# A nanobody on the YolD-like protein from Virgibacillus: side chains at an interface

## The two chains and the site

The target is a YolD-like protein from Virgibacillus; the sequence shown may be one domain of it: MSKDRGTIKWASLMLPEHVKLLQDMWRDDYRMSRPVLDSQETEMLNAQILEAFEYKSAISVSIYSDGTVINRLGIITKLDSQTNNVILQLTDSTQITIAFDDILSITIR

The binder is a nanobody, and this is the starting design: QVQLQESGGGLVQPGGSLRLSCAASGSISIIYATGWYRQPPGKQREWVATIYFFSRTDYADSVKGRFAISRDNAKNTVYLQMNDLKPEDTAVYYCNARSSGSSSWGQGTQVTVSS

Predicted starting complex, target first:
């Protein structure tokens, strides 16, 4: 059951270049507090991650890291619901572990 | 396509407990959320609780503290533990599994709380 124009976060509607600009400003001037996702955002993120994993889609992941937002490009190779971690293989073939709670959004290429 | 089978319903006295099960089979699509819903007699279906793939749970206010949703990945089964049952919990309980591009409903299991 869809409900939702009122619960879509503005950041999910922003163009990627505007998100990057805001992230750059915050890194230079202010430490950002961790954003808290609501229930609809959490459901959407779960769905997007699993879809990207199922199709092995190339994605860009926006990750909260120590007061800033960083972006990583890669493919999800493993999901771990017990530890709430996502394993992302980067374009240089290295793998990183990302806590689900640190993921703000993903963009499927 | 995911197939869902609910079980564990029955007749119970107020203050009693039941545990509902929702066993998933069929399609290899990964389920990102499983929810419990209920339809009281003569009323519309209402949401009860949800568990997500990344093990977060949410509950309707009317059941918080009394109901607990959980998952056993080895058995592909989601549970709803219902404690301190009240007559207003009487309903057909349905599970719903959401995967990429689709959702599936179970057939429902009757819970009757009668003094």
């Amino acid at each position: 059951m869809s409900k939702d124009r009122g619960t879509i976060k503005w950041a999910s509607l922003m163009l990627p270049e505007h998100v990057k600009l805001l992230q750059d400003m915050w890194r230079d001037d202010y430490r950002m507090s961790r954003p808290v996702l609501d229930s609809q955002e959490t459901e959407m993120l779960n769905a997007q991650i699993l879809e990207a994993f199922e199709y092995k889609s190339a994605i860009s992941v926006s990750i909260y890291s120590d007061g800033t937002v960083i972006n990583r490009l890669g493919i999800i190779t493993k999901l771990d619901s017990q530890t709430n971690n996502v394993i992302l293989q980067l374009t240089d073939s290295t793998q990183i572990t990302i806590a689900f709670d640190d993921i703000l959004s993903i963009t499927i290429r | 396509q995911v197939q869902l089978q609910e079980s564990g319903g029955g007749l119970v006295q107020p203050g009693g407990s039941l545990r509902l099960s929702c066993a998933a089979s069929g399609s290899i699509s990964i389920i990102y959320a499983t929810g419990w819903y209920r339809q009281p007699p003569g009323k519309q279906r209402e949401w009860v609780a949800t568990i997500y793939f990344f093990s977060r749970t949410d509950y309707a206010d009317s059941v918080k503290g009394r109901f607990a949703i959980s998952r056993d990945n080895a058995k592909n089964t989601v549970y709803l533990q219902m404690n301190d049952l009240k007559p207003e919990d009487t309903a057909v309980y349905y599970c719903n599994a959401r995967s990429s591009g689709s959702s599936s409903w179970g057939q429902g299991t009757q819970v009757t709380v009668s003094s």

Residues are numbered sequentially along each chain. The structures here are computer predictions, and each effect is a score computed at the modelled interface, not a laboratory measurement.

The site on the target combines helical residues between S39 and Y55, the helical pair F100 and D101, strand residues such as L79, N84 and V86, and loop residues such as S81. It offers greasy side chains (I49, L50, F53, L79, V86, F100) beside polar and acidic ones (N46, E43, E51, E54).

In the starting design, the binder's CDR2 supplies F53, which packs against target L50, L79 and S81, and F54, which packs against I49, L79, N84, V86 and F100. Binder Y52 rests on E43 and N46, R56 and D58 hydrogen-bond to T42 and S39, and framework N73 hydrogen-bonds to S81. In CDR1, I30 and Y32 lie against the helices. In CDR3, R98 forms a salt bridge with E43.

## CDR1 and CDR2 at the helices and strands

Step 1 combines Y32H in CDR1 with F54Y in CDR2. Y32 packs against target E43, N46, A47 and L50; F54 packs as described above, and its backbone hydrogen-bonds to N46. The pair is computed to be strongly unfavorable, so the starting design remains the current lead. Neither new side chain settles into a reliable predicted position, so no new contacts can be read. Both substitutions add polarity where the old residues meet greasy neighbors, which may contribute, but this step can't divide the blame.

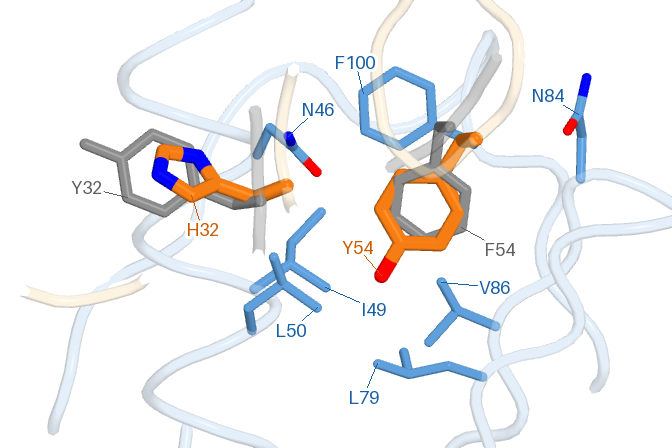
Close-up of Y32H and F54Y with target residues N46, I49, L50, L79, N84, V86 and F100; the old side chains are gray, the new ones orange and the target blue. Dashes in these pictures mark polar contacts in a single prediction; the text counts only contacts that most of the models share.

## CDR3 and CDR1 along the helix

Step 2 is G101R in CDR3. Glycine has no side chain to offer, and G101 makes no lasting contact with the target. The substitution is computed to be favorable, and the design carrying R101 becomes the current lead. R101 forms a salt bridge with target E54, while the neighboring S100 now packs against E51. The likely reason is charge: a positive side chain has arrived beside an acidic one.

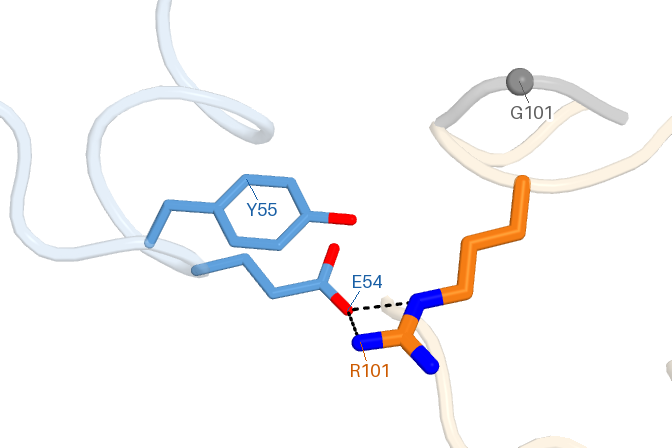
Close-up of G101R with target residues E54 and Y55.

Step 3 joins I30F in CDR1 to R98K in CDR3. I30 packs against target L50 and F53, and R98 holds its salt bridge with E43. Together they are computed to be favorable, and both are carried forward in a new current lead. F30 keeps F53 and exchanges L50 for E54; K98 keeps the salt bridge, as its positive charge would suggest. The larger, aromatic F30 may help, but the two substitutions arrive together and the credit stays shared.

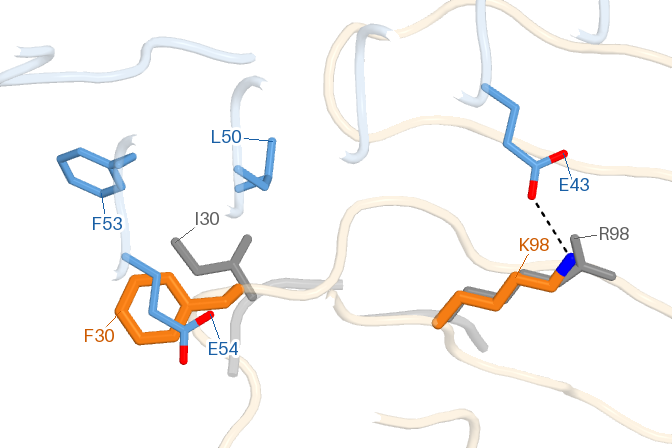
Close-up of I30F and R98K with target residues E43, L50, F53 and E54.

## The CDR2 loop

Step 4 is F53L. In the current lead, binder F53 packs against target L50, L79 and S81, and its backbone hydrogen-bonds to N46. The change is computed to be strongly unfavorable, and the lead stands. L53 retains the backbone hydrogen bond but none of the packing, and two neighbors lose contacts as well: F30 with target F53, and S100 with E51. Leucine is greasy but smaller than phenylalanine and has no ring, so it probably fills this place poorly.

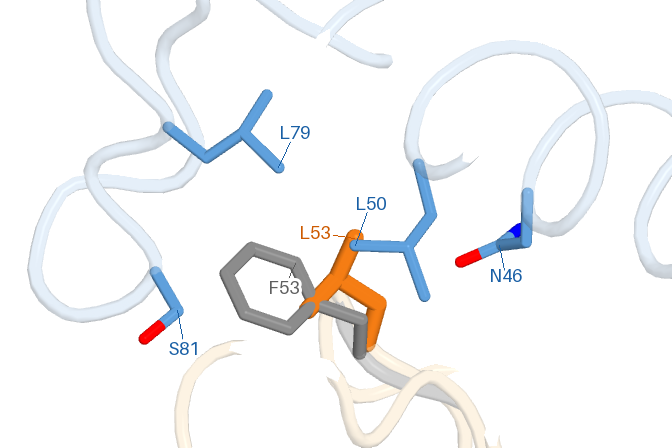
Close-up of F53L with target residues N46, L50, L79 and S81.

Step 5 pairs F30Q with F54N. F30 packs against target F53 and E54; F54 has its backbone hydrogen bond to N46 and its packing against I49, L79, N84, V86 and F100. This combination is computed to be unfavorable by a wide margin, and the lead is kept. The model places neither new side chain with confidence. Two aromatic residues have given way to polar amides, a plausible cause of the loss, though the step doesn't show which matters more.

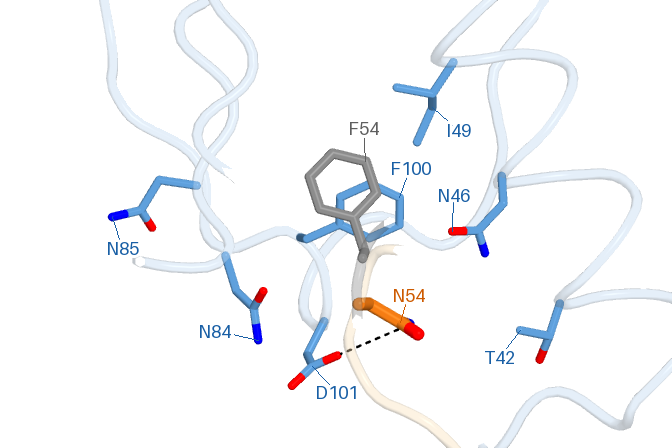
Close-up of F54N with target residues T42, N46, I49, N84, N85, F100 and D101.

Step 6 is Y52H. Y52 packs against target T42, E43 and N46. Histidine here is computed to be unfavorable, though not drastically, and the lead is unchanged. H52 touches the same three residues, so the direct contacts don't account for the result. The differences lie nearby: the S55 backbone loses its hydrogen bond to N84, and D58 loses its bond to S39. Perhaps the smaller ring supports the surrounding loop less well.

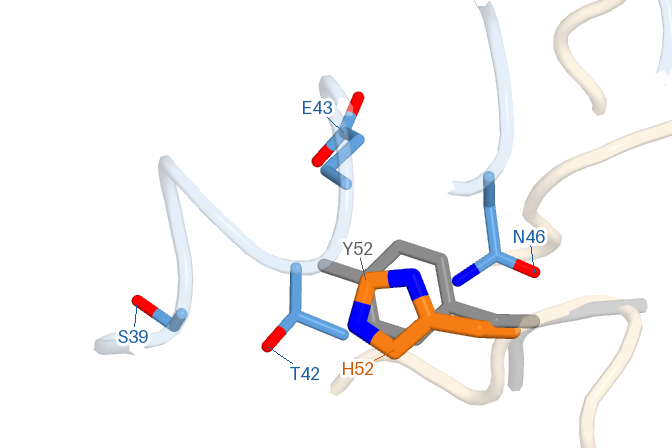
Close-up of Y52H with target residues S39, T42, E43 and N46.

## CDR3 and CDR1 beside L50 and E51

Step 7 is S100K. S100 packs against target E51 and hydrogen-bonds to E54. Lysine is computed to be unfavorable, and the current lead stays in place. K100 does gain a salt bridge with E51, and Y32 gains a hydrogen bond to E43. Against that, the hydrogen bond to E54 goes, F30 no longer packs against target F53, and Y32 no longer packs against L50. The added charge pair may simply not repay the lost packing.

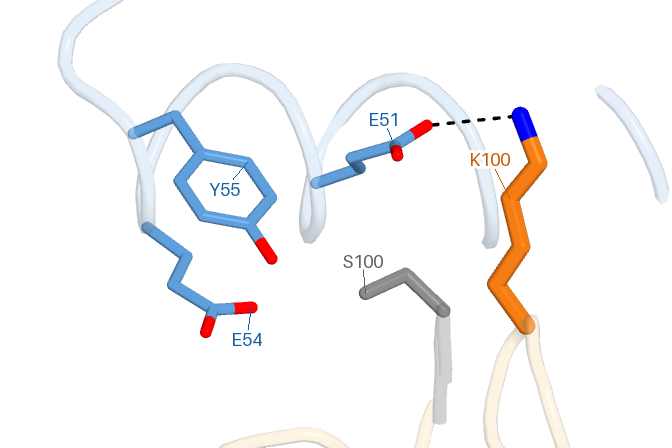
Close-up of S100K with target residues E51, E54 and Y55.

Step 8 is I31W. I31 sits between two contact residues of CDR1 but makes only a marginal contact of its own, with target L50. Tryptophan is computed to be unfavorable, leaving the lead as it was. W31 touches L50 just as lightly, while F30 loses its packing against E54 and F54 loses L79. The extra bulk probably disturbs its neighbors without earning a contact in return.

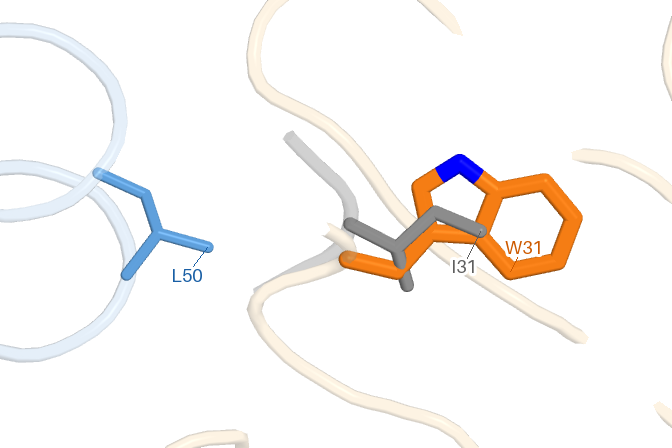
Close-up of I31W with target residue L50.

## CDR2 and CDR3 across the site

Step 9 is F54L. It replaces the phenylalanine that packs against target I49, L79, N84, V86 and F100. The result is computed to be strongly unfavorable, and the lead persists. L54 keeps the backbone hydrogen bond to N46 and the packing against I49, N84 and F100, but loses L79 and V86; R101 also loses a hydrogen bond to Y55. Greasiness alone seems insufficient here, and the missing aromatic ring is a likely reason.

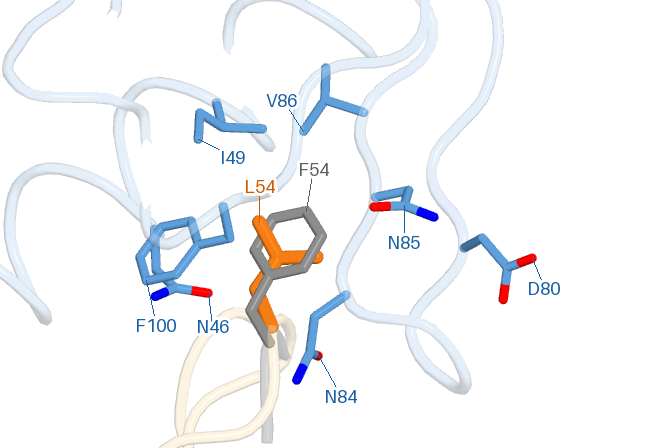
Close-up of F54L with target residues N46, I49, D80, N84, N85, V86 and F100.

Step 10 combines F30I, which restores the starting residue, with R101S. F30 packs against target F53 and E54; R101, in the current lead, hydrogen-bonds to Y55. The pair is computed to be unfavorable, so neither is adopted. I30 returns to L50 and F53, S101 finds no lasting partner, and Y52 gains a hydrogen bond to the backbone of S39. Serine is short and uncharged, which may explain the lost contact at 101, but the shares of the two substitutions remain unknown.

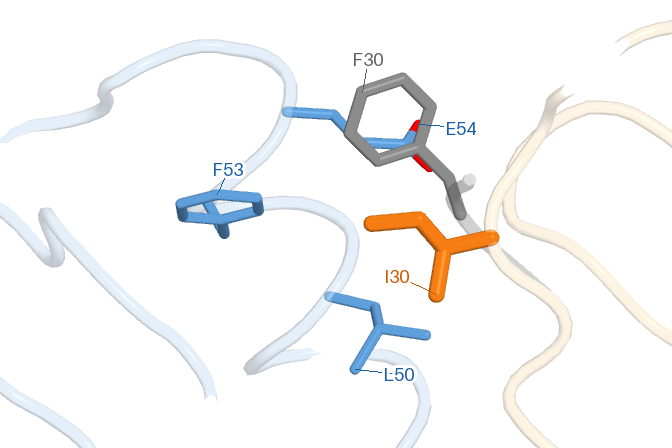
Close-up of F30I with target residues L50, F53 and E54.

Step 11 is F54Y, this time without a partner. The residue replaced has the same packing and backbone hydrogen bond as before. Tyrosine alone is computed to be strongly unfavorable, and the lead holds. Its side chain has no dependable predicted position. Since tyrosine is phenylalanine plus a hydroxyl, the added polar group is the natural suspect among greasy neighbors. The result also shows that F54Y needs no help from Y32H to do harm in the model; the effect of Y32H itself stays open.

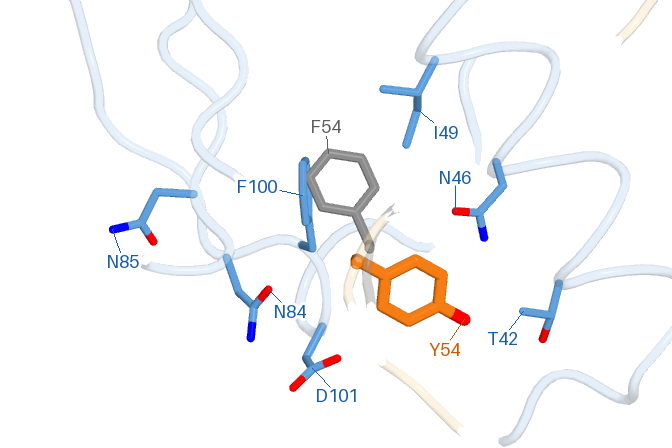
Close-up of F54Y with target residues T42, N46, I49, N84, N85, F100 and D101.

Step 12 is F54W, which exchanges one aromatic side chain for a larger one at the same packed position. It is computed to be unfavorable, again by a large amount, and the lead doesn't change. No trustworthy placement emerges for W54. An aromatic ring is therefore not enough by itself; tryptophan's greater size is the probable obstacle.

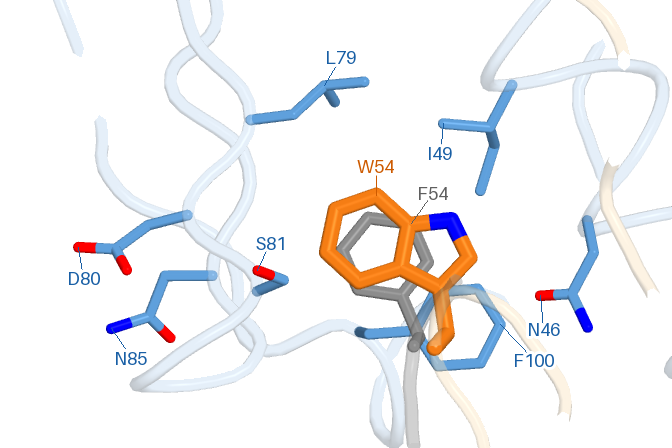
Close-up of F54W with target residues N46, I49, L79, D80, S81, N85 and F100.

Step 13 is R101L. R101 hydrogen-bonds to target Y55. Leucine is computed to be unfavorable, and arginine remains in the lead. L101 makes only glancing contact with Y55, and F30 loses its packing against target F53. Leucine's side chain can't form hydrogen bonds or carry charge, which fits the loss.

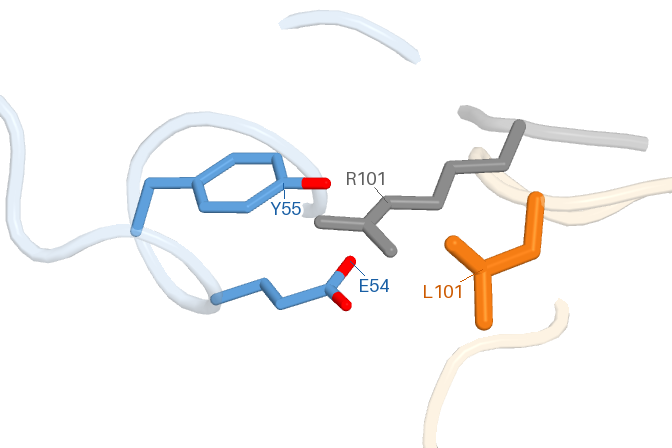
Close-up of R101L with target residues E54 and Y55.

Step 14 is F53G. It removes the side chain that packs against target L50, L79 and S81. The outcome is computed to be strongly unfavorable, and F53 stays. The prediction gives no firm position for G53, so its contacts can't be listed. With no side chain, glycine can't replace the lost packing.

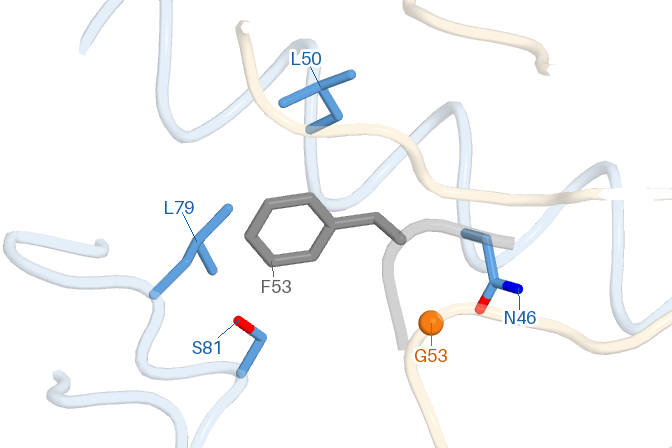
Close-up of F53G with target residues N46, L50, L79 and S81.

Step 15 is F54N, now apart from F30Q. F54 has the same contacts as in the earlier steps. Asparagine is computed to be strongly unfavorable on its own, and the lead is retained. N54 has no reliable pose. A small polar side chain is a poor substitute for a greasy ring, so F54N is enough to account for a large loss in the earlier pair, while F30Q remains unjudged.

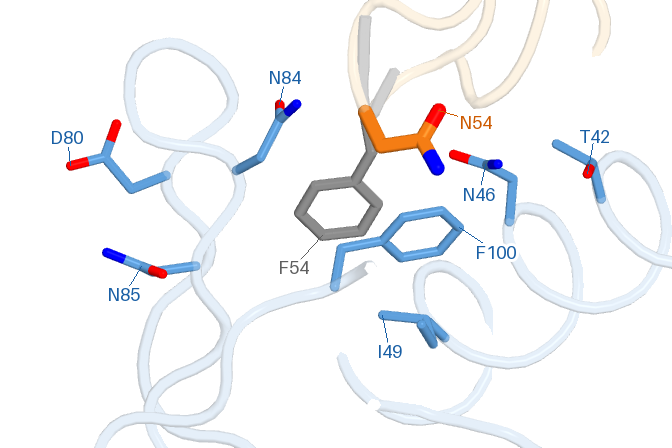
Close-up of F54N laid onto the earlier design's pose, with target residues T42, N46, I49, D80, N84, N85 and F100.

Step 16 is F54S, at the same position and with the same contacts at stake. Serine is computed to be strongly unfavorable, and the lead survives. S54 is placed, with backbone hydrogen bonds to N46 and N84, but it packs only against F100. Elsewhere, Y32 hydrogen-bonds to E43, F53 reaches F100, and S55 exchanges its backbone hydrogen bond to N84 for one from its side chain; S100 loses E51. These gains seem not to offset the packing lost with the large ring.

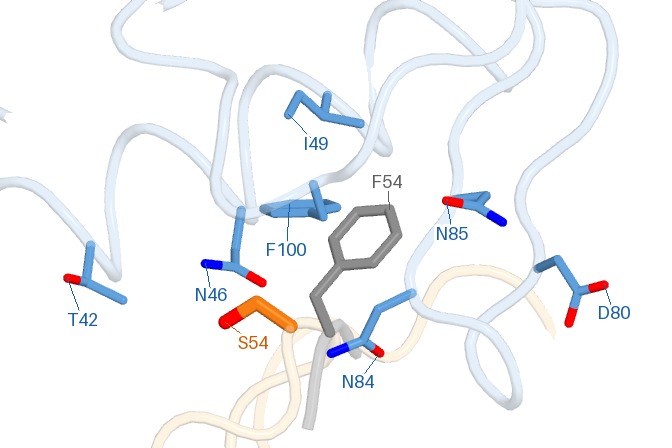
Close-up of F54S with target residues T42, N46, I49, D80, N84, N85 and F100.

## CDR1 and its neighboring loops

Step 17 joins S29P in CDR1 to F53V in CDR2. S29 has no lasting target contact; F53 packs against L50, L79 and S81. The pair is computed to be strongly unfavorable and isn't carried forward. Neither new residue has a confident position. Valine is smaller than phenylalanine and lacks its ring, which may matter, but proline could contribute too.

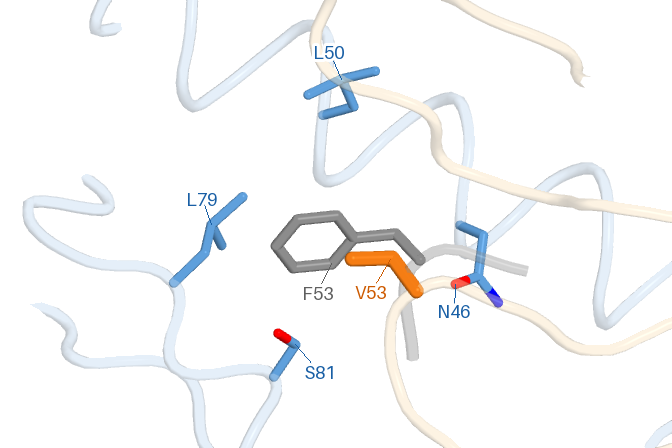
Close-up of F53V with target residues N46, L50, L79 and S81.

Step 18 combines F53L with S100L. F53 has the packing just described, and S100 packs against target E51 and hydrogen-bonds to E54. Together they are computed to be unfavorable by a wide margin, and the lead remains. L53 keeps only its backbone hydrogen bond to N46. L100 packs against L50, E51 and E54, yet N73 loses S81 and R101 loses Y55. F53L alone already carries a large predicted penalty, so the effect of S100L can't be isolated.

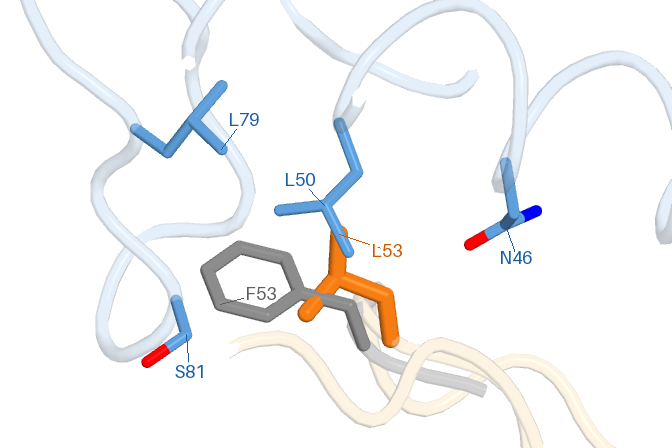
Close-up of F53L with target residues N46, L50, L79 and S81.

Step 19 is I31G. I31 touches target L50 only lightly. Glycine is computed to be strongly unfavorable, and the current lead is unaltered. G31 still grazes L50, but F30 loses both target F53 and E54, and S100 loses its hydrogen bond to E54. Glycine is small and flexible, so it may fail to support the neighboring residues.

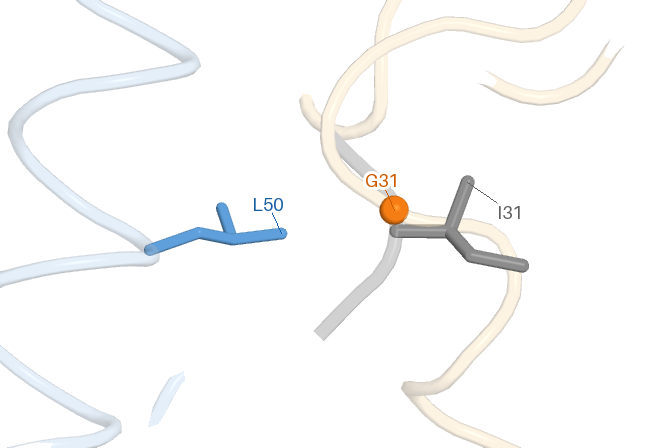
Close-up of I31G with target residue L50.

## The whole interface

The best design overall is the lead from step 3, which carries I30F, R98K and G101R: QVQLQESGGGLVQPGGSLRLSCAASGSISFIYATGWYRQPPGKQREWVATIYFFSRTDYADSVKGRFAISRDNAKNTVYLQMNDLKPEDTAVYYCNAKSSRSSSWGQGTQVTVSS

Taken together, its three substitutions are computed to be strongly favorable relative to the starting design. Its predicted interface also includes a salt bridge from R56 to target D101.

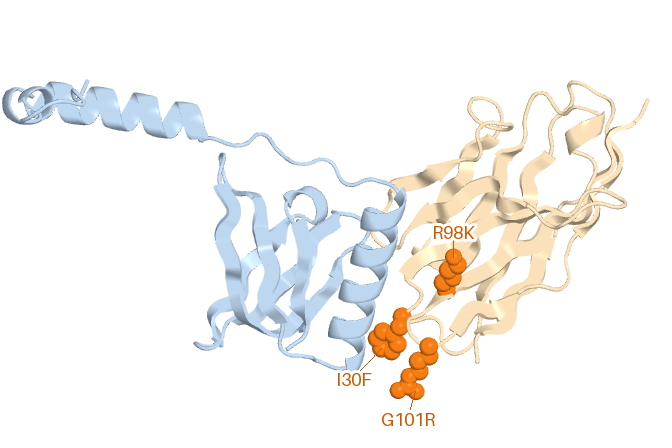
The whole complex, with the target in pale blue, the binder in pale orange and the side chains that differ from the start as orange spheres.

## What this target wants from a binder

The predictions favor a nanobody that anchors itself through two CDR2 phenylalanines. Position 54 is the most exacting: tyrosine, tryptophan, leucine, asparagine and serine are each strongly unfavorable alone, so the model wants a ring of phenylalanine's size without added polarity. Position 53 also favors phenylalanine. Leucine and glycine fail there alone; valine was seen only beside S29P.

Around this core, the helix's acidic residues favor well-placed positive charge. Arginine at 101 improves on glycine, and leucine is worse than arginine. Position 98 keeps its salt bridge to E43 with either arginine or lysine, but which is better is unresolved. Charge isn't welcome everywhere: at 100, serine is favored over lysine despite the new salt bridge.

In CDR1, phenylalanine at 30 belongs to the best design, though its own contribution was never separated. Position 31 favors isoleucine over both tryptophan and glycine, a reminder that a residue with little contact can still matter. Tyrosine is favored over histidine at 52; at 32 it makes broad contacts, but its replacement was never judged alone. R56, D58 and N73 make polar contacts worth keeping, although no step changes them.

What to avoid, then, is trimming, enlarging or adding polarity to F54, shrinking F53, and counting a new contact as a gain before checking what its neighbors lose.